Tuning an antibody Fv against ExbD

The target is the biopolymer transporter ExbD from an Acidobacteriota bacterium.

Target sequence: MIRDDVVVIQVLADGTLRINQEPVSWERLGNRIEEVFKLRATRVAFIRGDGAVEFGVVAKVIDVMHTSGIASVGLLTPDLEKGLGQF

Starting Fv, numbered sequentially along its heavy chain (HC) and light chain (LC): VH: QVQLVQSGGGLVQPGGSLRVSCAASGFTFDRFNMDWVRQAPGKGFEWVGRSRAKVFHYTTEYAASVRGRFTISRHTSEDLLYLELNTVKTEDTAVYFCARTVRRLRKFTFGIIGLDIWGQGTMVTVSS VL: DIQMTQSPSSVSASVGDRVIITCRASQGIDSSLAWYQQKPGRAPRLLIYDASNLHSGVPSRFSGRGSGTEFTLTINSLQPEDFATYYCQQSYSAPSTFGGGTKVEIK

Predicted complex (target, then binder):
Amino acid sequence: MIRDDVVVIQVLADGTLRINQEPVSWERLGNRIEEVFKLRATRVAFIRGDGAVEFGVVAKVIDVMHTSGIASVGLLTPDLEKGLGQF
Amino acid sequence: QVQLVQSGGGLVQPGGSLRVSCAASGFTFDRFNMDWVRQAPGKGFEWVGRSRAKVFHYTTEYAASVRGRFTISRHTSEDLLYLELNTVKTEDTAVYFCARTVRRLRKFTFGIIGLDIWGQGTMVTVSS
Amino acid sequence: DIQMTQSPSSVSASVGDRVIITCRASQGIDSSLAWYQQKPGRAPRLLIYDASNLHSGVPSRFSGRGSGTEFTLTINSLQPEDFATYYCQQSYSAPSTFGGGTKVEIK
């Protein structure tokens, strides 16, 4: 069963990561991305960073995603969270 | 005014080809996924396929019943959506609708919630 | 593929009646269900999305509920303009699928 929803990856202020609300370790991040996107129609994701999360942490997540074959990664904006944009 | 205006259609023989067009206006066409849905006379709806928005590189998806025979494409500078029906069968006889999809954020995913704008429909009749 | 089953297939009702239409999914679809109204010779109109949210411009006499596999559309106090065929649609997974429809007719 293939879903056409778009995944949001959350980086919490304490540096912990979540995919679809499920916590994931840095060691398993690449594997978890492969598992999640195996069942998705598109290889596009957004990153939501909490508060003042360091840019370096977000950049590391982007690097793992690219290495895992996710071609397009965007940052979740307030407008998208409010439903003001479409894709 | 947001709208989808369809054209094309008509009579085609089994094994033949036909193109149905859908013109978008009043919204940013490239930002929306677009669906084709058909309704056989006196019956319900069958999803035919999807052309995804620009961020998804306009990738397409098809129902199994039409995969390999139908092609969905866009003319992006003219805000046109196309459905090419090839190798048609009598069971392809239907009114074909183009429709605009809408996404909303649900917890931690963006999901498709429905088809908020529909074209007026284009009749395609496959008959000897 | 997820099968969508609507019931009843038709209902005869009078203006002012309460009409309830049921849609059942063959497997869980969370709340990824839309309801449409279609009048003869016309394109459908979106009524409800995400099982319970009214689309813009839809009268409040329409309401939806449900999650998982069972969903209902309720028309509270039927009006003359509500005589139409109603369809549910899941967009949880591809291919997106529709229910068989429920025709609401004048008694």
């Amino acid at each position: 069963m293939i879903r056409d929803d778009v995944v949001v990856i959350q980086v919490l202020a304490d540096g912990t990561l979540r995919i679809n609300q499920e916590p994931v370790s840095w060691e398993r991040l690449g594997n978890r991305i492969e598992e999640v996107f195996k069942l998705r129609a598109t290889r596009v994701a957004f990153i939501r960073g909490d508060g003042a999360v360091e840019f370096g942490v977000v950049a590391k997540v982007i690097d793992v995603m690219h290495t895992s074959g996710i071609a397009s990664v965007g940052l979740l904006t307030p407008d998208l969270e409010k439903g003001l944009g479409q894709f | 005014q947001v709208q989808l205006v369809q054209s094309g259609g008509g009579l085609v023989q089994p094994g033949g080809s036909l193109r149905v067009s859908c013109a978008a206006s009043g919204f940013t066409f490239d930002r929306f996924n677009m669906d084709w849905v058909r309704q056989a006379p006196g019956k319900g709806f069958e999803w035919v396929g999807r052309s995804r928005a620009k961020v998804f590189h306009y990738t397409t998806e098809y129902a199994a019943s039409v995969r390999g025979r139908f092609t969905i494409s866009r003319h992006t500078s003219e805000d046109l959506l196309y459905l090419e029906l090839n190798t048609v069968k009598t069971e392809d006889t239907a009114v074909y609708f183009c429709a605009r999809t809408v996404r909303r954020l649900r917890k931690f995913t963006f999901g498709i919630i429905g088809l908020d704008i529909w074209g007026q429909g284009t009749m395609v009749t496959v008959s000897s | 593929d997820i099968q969508m089953t609507q019931s009843p297939s038709s209902v005869s009702a009078s203006v002012g009646d309460r009409v309830i239409i049921t849609c059942r999914a063959s497997q869980g679809i969370d709340s990824s269900l839309a309801w449409y109204q279609q009048k003869p010779g016309r394109a459908p109109r979106l009524l409800i999305y995400d099982a319970s949210n009214l689309h813009s411009g839809v009268p409040s006499r329409f309401s939806g509920r449900g999650s998982g596999t069972e969903f209902t559309l309720t028309i509270n106090s039927l009006q003359p303009e509500d005589f139409a065929t109603y369809y549910c649609q899941q967009s949880y997974s591809a291919p997106s699928t529709f229910g068989g429809g429920t025709k609401v007719e004048i008694k």

Every structure and outcome here is a computational prediction, and none has been measured.

Q: The first mutant combines HC Asn33Thr and HC Phe108Asp. HC Asn33 only grazes the target's Phe87, while HC Phe108, in CDR-H3, lies against the target's Gln10 and Gln21 and forms a backbone hydrogen bond with its Val8. What happens?

A: The pair is predicted to be helpful, and this mutant becomes the parent. HC Asp108 keeps the Val8 bond and adds hydrogen bonds to the backbone of the target's Asn20 and Gln21. These may explain the gain, though HC Thr33, with no lasting contact, could contribute indirectly.

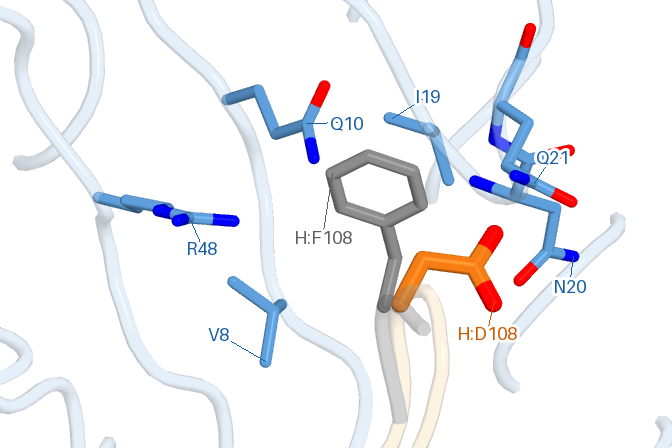
HC Phe108Asp, with the old side chain gray, the new one orange, and target residues including Val8, Asn20 and Gln21 blue. In every panel, a dashed line is a polar contact in that particular model; the discussion ignores those that don't recur across predictions.

Q: What about HC Arg104Tyr with HC Lys107Gln? The arginine brushes the target's Gly83, and the lysine rests on its Gln21.

A: This mutant is far inferior by the score. Neither new residue holds a steady contact. So little lost packing hardly explains the drop, although removing two positive charges may matter.

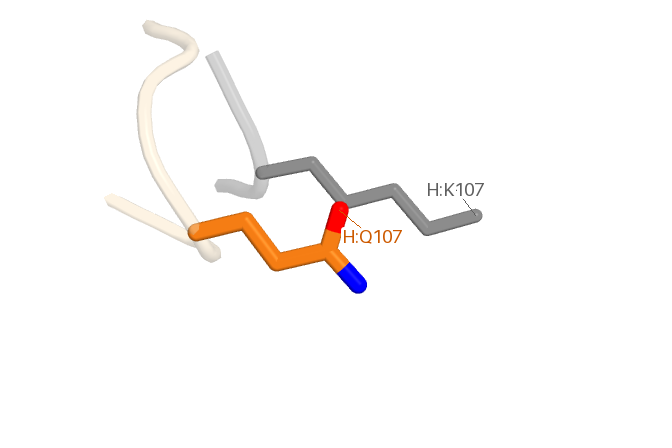
HC Lys107Gln, with the old binder laid onto the new pose and no target residue close enough to draw.

Q: Next come HC Asp108Trp and HC Phe110Met. The aspartate bonds to the target's Val8, Asn20 and Gln21. The phenylalanine pairs its backbone with the target's Val6 and sits among Val8, Phe46, Leu76, Leu80 and Phe87. How do they fare?

A: They are predicted to be very harmful. HC Trp108 touches only the target's Gln21 and loses the hydrogen bonds. HC Met110 keeps its backbone bond but packs against just Val6 and Leu76, so it probably fills this hydrophobic pocket less well.

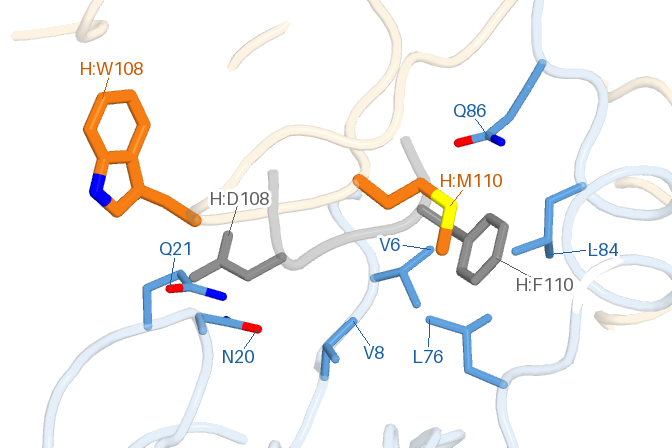
HC Phe110Met and HC Asp108Trp near the target's Val6, Val8, Gln21 and Leu76.

Q: Suppose HC Arg104Gln, at the light contact with the target's Gly83, accompanies HC Phe110Glu in that pocket?

A: The result is far inferior by the score, and no reliable pose emerges. Placing a carboxylate among nonpolar side chains is a likely cost, though the glutamine's share is unknown.

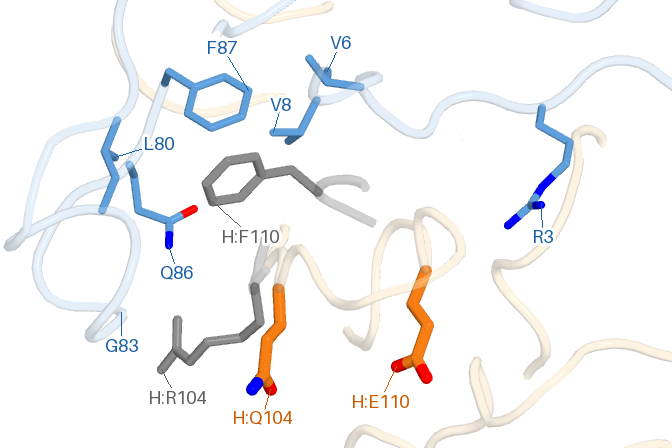
HC Phe110Glu and HC Arg104Gln, laid onto the parent's pose near the target's Val6, Val8, Gly83 and Phe87.

Q: What follows from HC Arg103Ser and HC Asp108His? The arginine forms a salt bridge with the target's Asp4, hydrogen bonds with Asp4 and Gln86, and packs against Phe87. The aspartate bonds to the target's Val8, Asn20 and Gln21.

A: The pair is predicted to be strongly harmful, and the pose moves. HC Ser103 just reaches the target's Leu84, and HC His108 touches Asn20 and Gln21 without hydrogen bonds. CDR-H3 appears to lose two anchors at once.

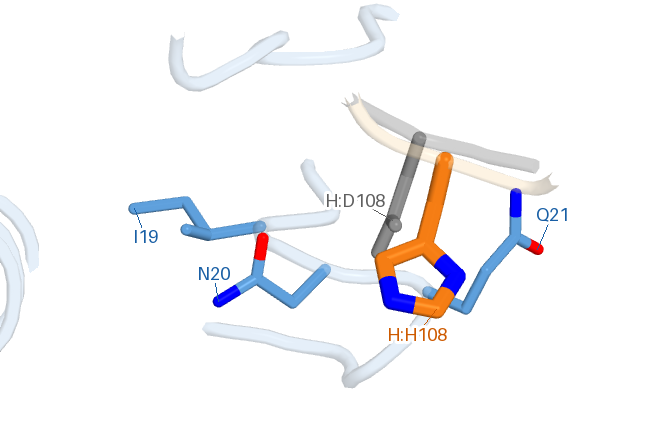
HC Asp108His beside the target's Ile19, Asn20 and Gln21.

Q: How do HC Arg103Pro and HC Asp108Phe do in place of those same two hydrogen-bonding residues?

A: By the score, they are far inferior, again with a displaced pose. HC Pro103 meets the target's Leu84, and HC Phe108 lies on Asn20 and Gln21 without the Val8 bond. Phenylalanine made that bond in the starting design, which casts suspicion on the proline, a residue lacking both charge and a backbone NH.

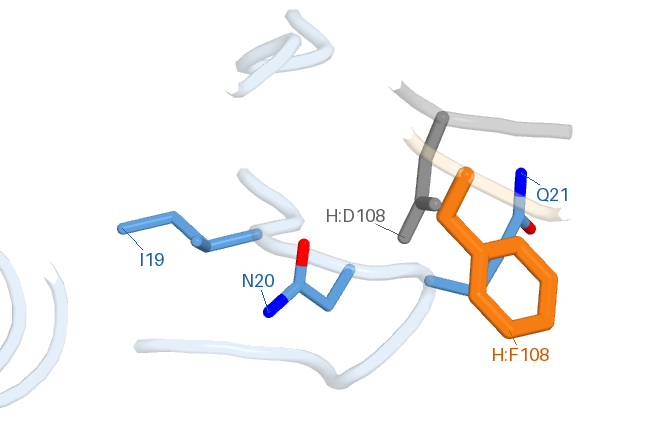
HC Asp108Phe beside the target's Ile19, Asn20 and Gln21.

Q: HC Phe32, in CDR-H1, leans on the target's Gln86, and HC Phe110 occupies the hydrophobic pocket. What do HC Phe32Met and HC Phe110Leu do?

A: They are predicted to be harmful. HC Met32 still touches the target's Gln86, and HC Leu110 keeps the pocket contacts except Leu80. Both sites trade a flat ring for a smaller surface, which may loosen the packing.

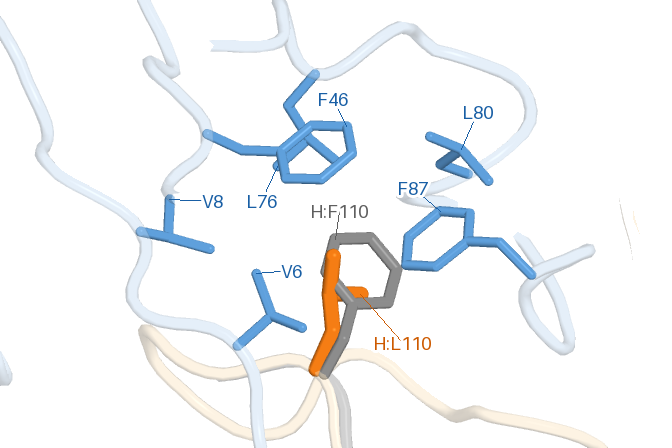
HC Phe110Leu among the target's Val6, Val8, Phe46, Leu76, Leu80 and Phe87.

Q: HC Arg50, in CDR-H2, forms a salt bridge with the target's Asp4, and HC Thr109 hydrogen bonds to its Asp5. What is the effect of HC Arg50Ser with HC Thr109Ile?

A: The mutant is inferior by the score. HC Ser50 has no stable contact, and HC Ile109 touches the target's Asp5 without a hydrogen bond. HC Arg52 and HC Arg103 also lose their bridges to Asp4, so this acidic stretch seems left short of partners.

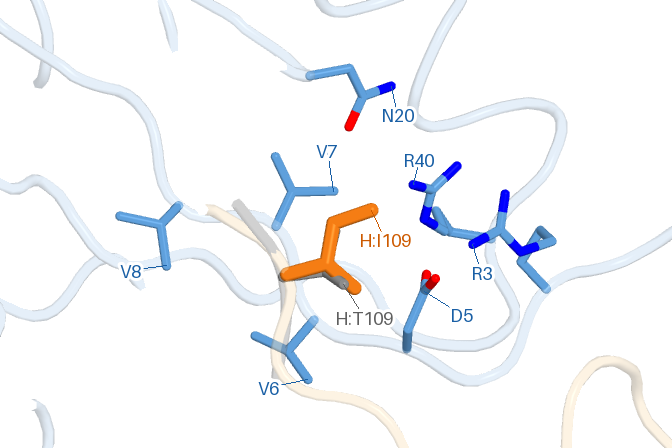
HC Thr109Ile near the target's Arg3, Asp5, Val6 and Val7.

Q: Now take HC Phe32Trp, against the target's Gln86, and HC Asp108Met, at the residue bonded to its Val8, Asn20 and Gln21. What changes?

A: This pair is predicted to be very helpful and gives the new parent. HC Trp32 stays on the target's Gln86 with a broader ring. HC Met108 gives up the bonds to Asn20 and Gln21, keeps the one to Val8, and packs along the target's strands at Val8, Gln10 and Arg48. Its flexibility may suit that surface, but either replacement could drive the gain.

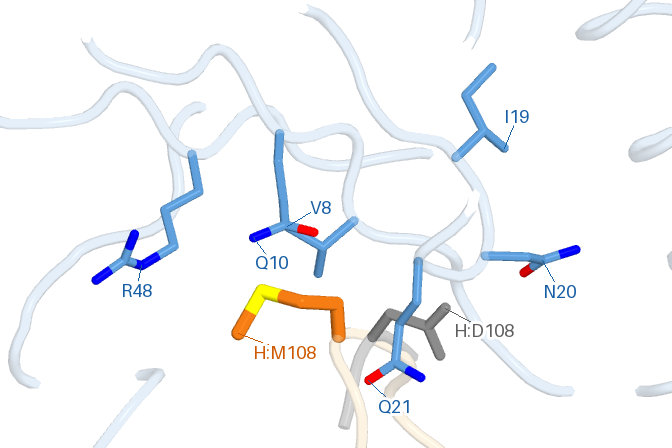
HC Asp108Met near the target's Val8, Gln10, Gln21 and Arg48.

Q: HC Arg31 makes a backbone hydrogen bond with the target's Phe87. What if HC Arg31Lys joins HC Phe110Leu in the pocket?

A: The mutant comes out far inferior by the score. HC Lys31 preserves the bond and adds contact with the target's Gln86, while HC Leu110 packs against only Phe46 and Leu80. An underfilled pocket is the more plausible cause.

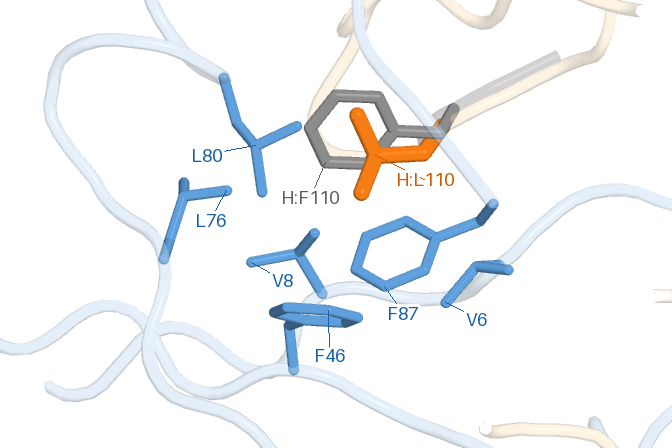
HC Phe110Leu with the target's Val6, Val8, Phe46, Leu76, Leu80 and Phe87.

Q: HC Arg52 bridges to the target's Asp4 and touches its Thr42, while HC Thr101 skims its Gln86. How do HC Arg52Leu and HC Thr101Leu fare?

A: They are predicted to be helpful, and both pass into the parent. HC Leu52 packs against the target's Val44, while HC Val55 gains Phe46 and HC Phe56 gains Ala45. HC Leu101 still scarcely touches the target. CDR-H2 seems to settle onto a hydrophobic strand, which may outweigh the lost salt bridge while HC Arg50 still pairs with Asp4.

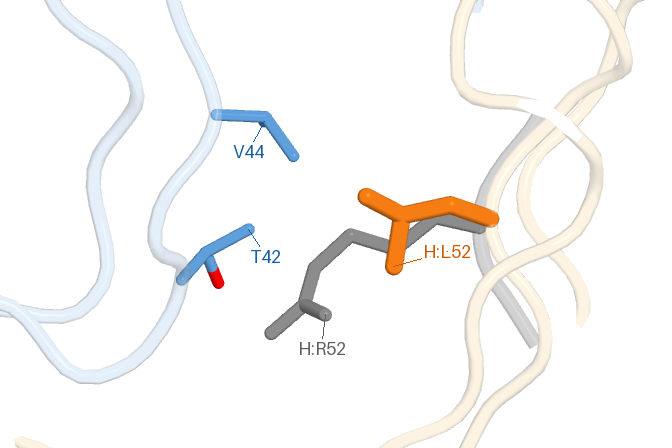
HC Arg52Leu near the target's Thr42 and Val44, with the old binder laid onto the new pose.

Q: What of HC Leu105Asp and LC Tyr92Gly? The leucine rests on the target's Glu81. The tyrosine, in CDR-L3, packs against its Met1 and Arg3 and hydrogen bonds with Arg3 and Asp4.

A: Together they are predicted to be very harmful. Both new residues make only glancing contacts. The aspartate may be repelled by the target's Glu81, and glycine may leave CDR-L3 too flexible to hold its backbone bonds.

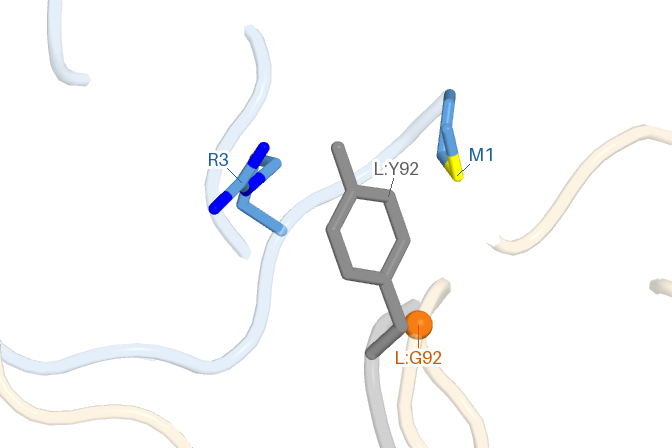
LC Tyr92Gly beside the target's Met1 and Arg3.

Q: In this parent, HC Arg103 packs against the target's Phe87 and bonds through its backbone to Gln86. LC Ala94 pairs with the backbone of the target's Ile2 and touches Asp4. What do HC Arg103Met and LC Ala94Ser bring?

A: The mutant is far inferior by the score. LC Ser94 keeps the alanine's contacts. HC Met103 touches the target's Val6 and Phe87 but loses the Gln86 bond, and HC Thr33 loses its bonds to Phe87. The arginine may help organize the target's C-terminal end.

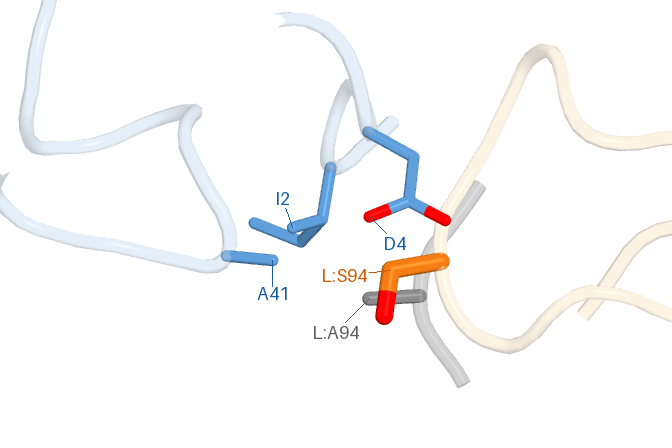
LC Ala94Ser near the target's Ile2, Asp4 and Ala41.

Q: What happens with HC Thr109Ile, next to the target's Asp5, and HC Phe110Leu, at the ring lying against its Val8, Phe46, Leu76 and Phe87?

A: A large harmful effect is predicted. HC Ile109 touches the target's Asp5 and Gln21, while HC Leu110 gains Val6 but loses Val8 and Leu76. Leucine again seems unable to span the pocket.

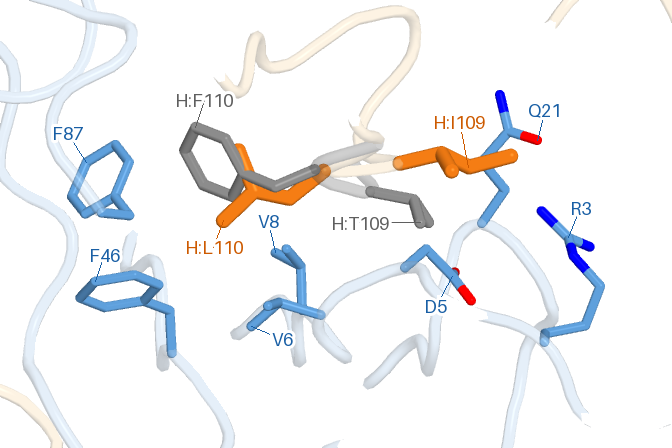
HC Phe110Leu and HC Thr109Ile near the target's Asp5, Val6, Val8, Phe46 and Phe87.

Q: HC Phe56 covers the target's Val44, Ala45, Phe46, Ser72, Val73 and Phe87. How does HC Phe56Pro fare alongside HC Phe110Ser in the pocket?

A: This mutant ends up far inferior by the score. HC Pro56 keeps much of the strand contact but loses the target's Ala45 and Phe87. HC Ser110 reaches only Val6 and Phe87. Removing both rings probably leaves much nonpolar surface uncovered.

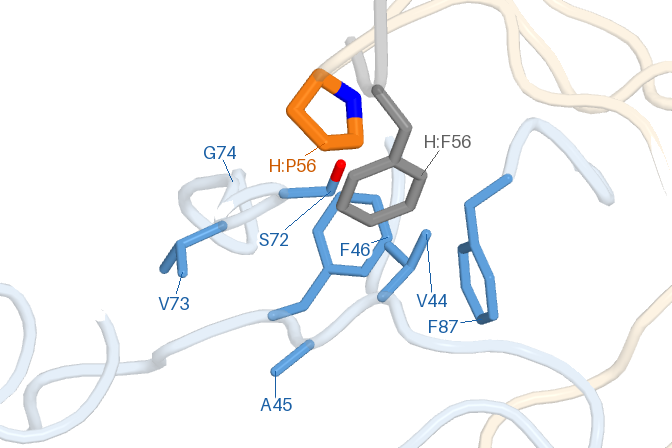
HC Phe56Pro near the target's Val44, Phe46, Ser72, Val73 and Gly74.

Q: Consider HC Met108Phe and LC Tyr92Phe. The methionine lies on the target's Val8, Gln10, Arg48 and Glu81, and the tyrosine's side chain hydrogen bonds to its Arg3. What results?

A: The pair is predicted to be harmful. HC Phe108 keeps the backbone bond to the target's Val8 but turns toward Asn20 and Gln21. LC Phe92 loses only the side-chain hydrogen bond. The forfeited methionine packing may be the larger cost.

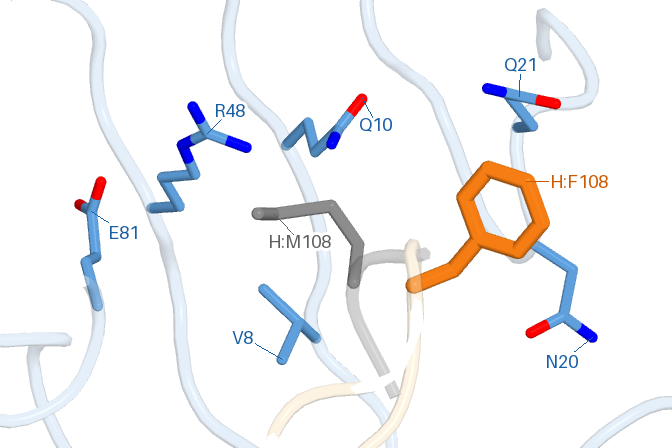
HC Met108Phe near the target's Val8, Gln10, Asn20, Gln21, Arg48 and Glu81.

Q: What about HC Arg50Ser, at the salt bridge to the target's Asp4, with HC Phe110Met in the pocket?

A: By the score, the mutant is far inferior. HC Ser50 holds no contact, and HC Met110 keeps the target's Phe46 and Leu76 but loses Val8 and Phe87. HC Arg31 and HC Thr33 also let go of Phe87. Both the lost charge pair and the thinner packing probably count.

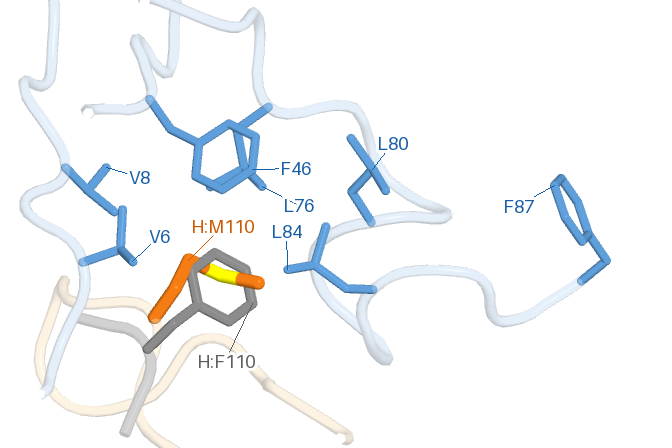
HC Phe110Met near the target's Val6, Val8, Phe46, Leu76 and Phe87.

Q: LC Tyr92 contacts the target's Met1, Arg3 and Asp4, and LC Ala94 its Ile2 and Asp4. What do LC Tyr92Val and LC Ala94Ser do?

A: They are predicted to be harmless, with no clear gain, so the parent stays. LC Val92 retains only the backbone bond to the target's Asp4, and LC Ser94 keeps the alanine's contacts. Backbone pairing may matter more here than the ring. This also suggests that HC Arg103Met drove the earlier drop when paired with LC Ala94Ser.

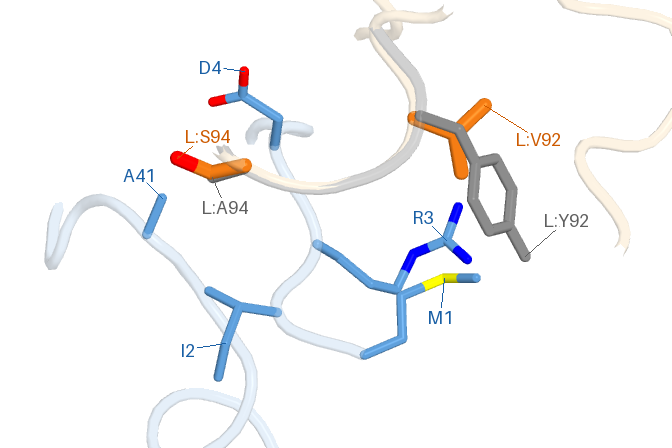
LC Tyr92Val and LC Ala94Ser along the target's Met1, Ile2, Arg3 and Asp4.

The best design carries HC Phe32Trp, HC Asn33Thr, HC Arg52Leu, HC Thr101Leu and HC Phe108Met, the last by way of aspartate. It is far superior to the start by the score, and its interface is predicted with confidence.

Final sequence: VH: QVQLVQSGGGLVQPGGSLRVSCAASGFTFDRWTMDWVRQAPGKGFEWVGRSLAKVFHYTTEYAASVRGRFTISRHTSEDLLYLELNTVKTEDTAVYFCARLVRRLRKMTFGIIGLDIWGQGTMVTVSS VL: DIQMTQSPSSVSASVGDRVIITCRASQGIDSSLAWYQQKPGRAPRLLIYDASNLHSGVPSRFSGRGSGTEFTLTINSLQPEDFATYYCQQSYSAPSTFGGGTKVEIK

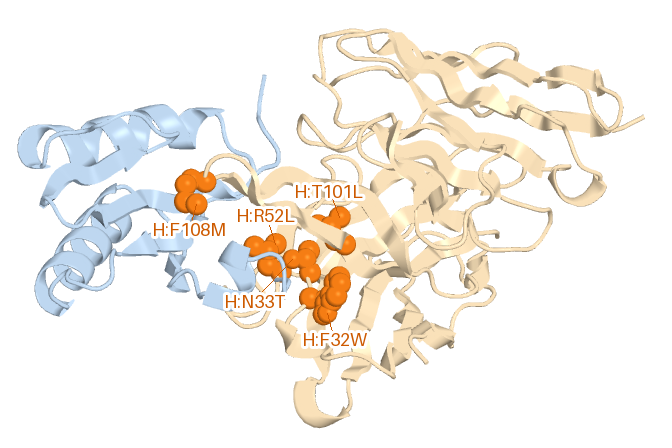
The whole final complex, with the target pale blue, the binder pale orange and side chains that differ from the start as orange spheres.

Replacements always came in pairs, so individual preferences are inferred. The predictions favor a CDR-H3 that pairs its backbone with the target's Val6 and Val8, with phenylalanine at HC 110 filling the pocket of Val8, Phe46, Leu76 and Phe87. At HC 108 they favor flexible methionine over a ring. The target's C-terminal Gln86 and Phe87 appear to want a large aromatic at HC 32 and arginine at HC 103. Its strand from Val44 to Phe46 suits nonpolar residues at HC 52, 55 and 56, while Asp4 suits arginine at HC 50. CDR-L3 seems to tolerate some side-chain changes, provided its backbone bonds to the target's Ile2 and Asp4 survive.

The predictions disfavor a smaller or charged residue at HC 110 and the loss of arginine at HC 50 or 103. More tentatively, they also disfavor isoleucine at HC 109, an acid at HC 105, glycine at LC 92, and neutralizing HC 104 and 107 together.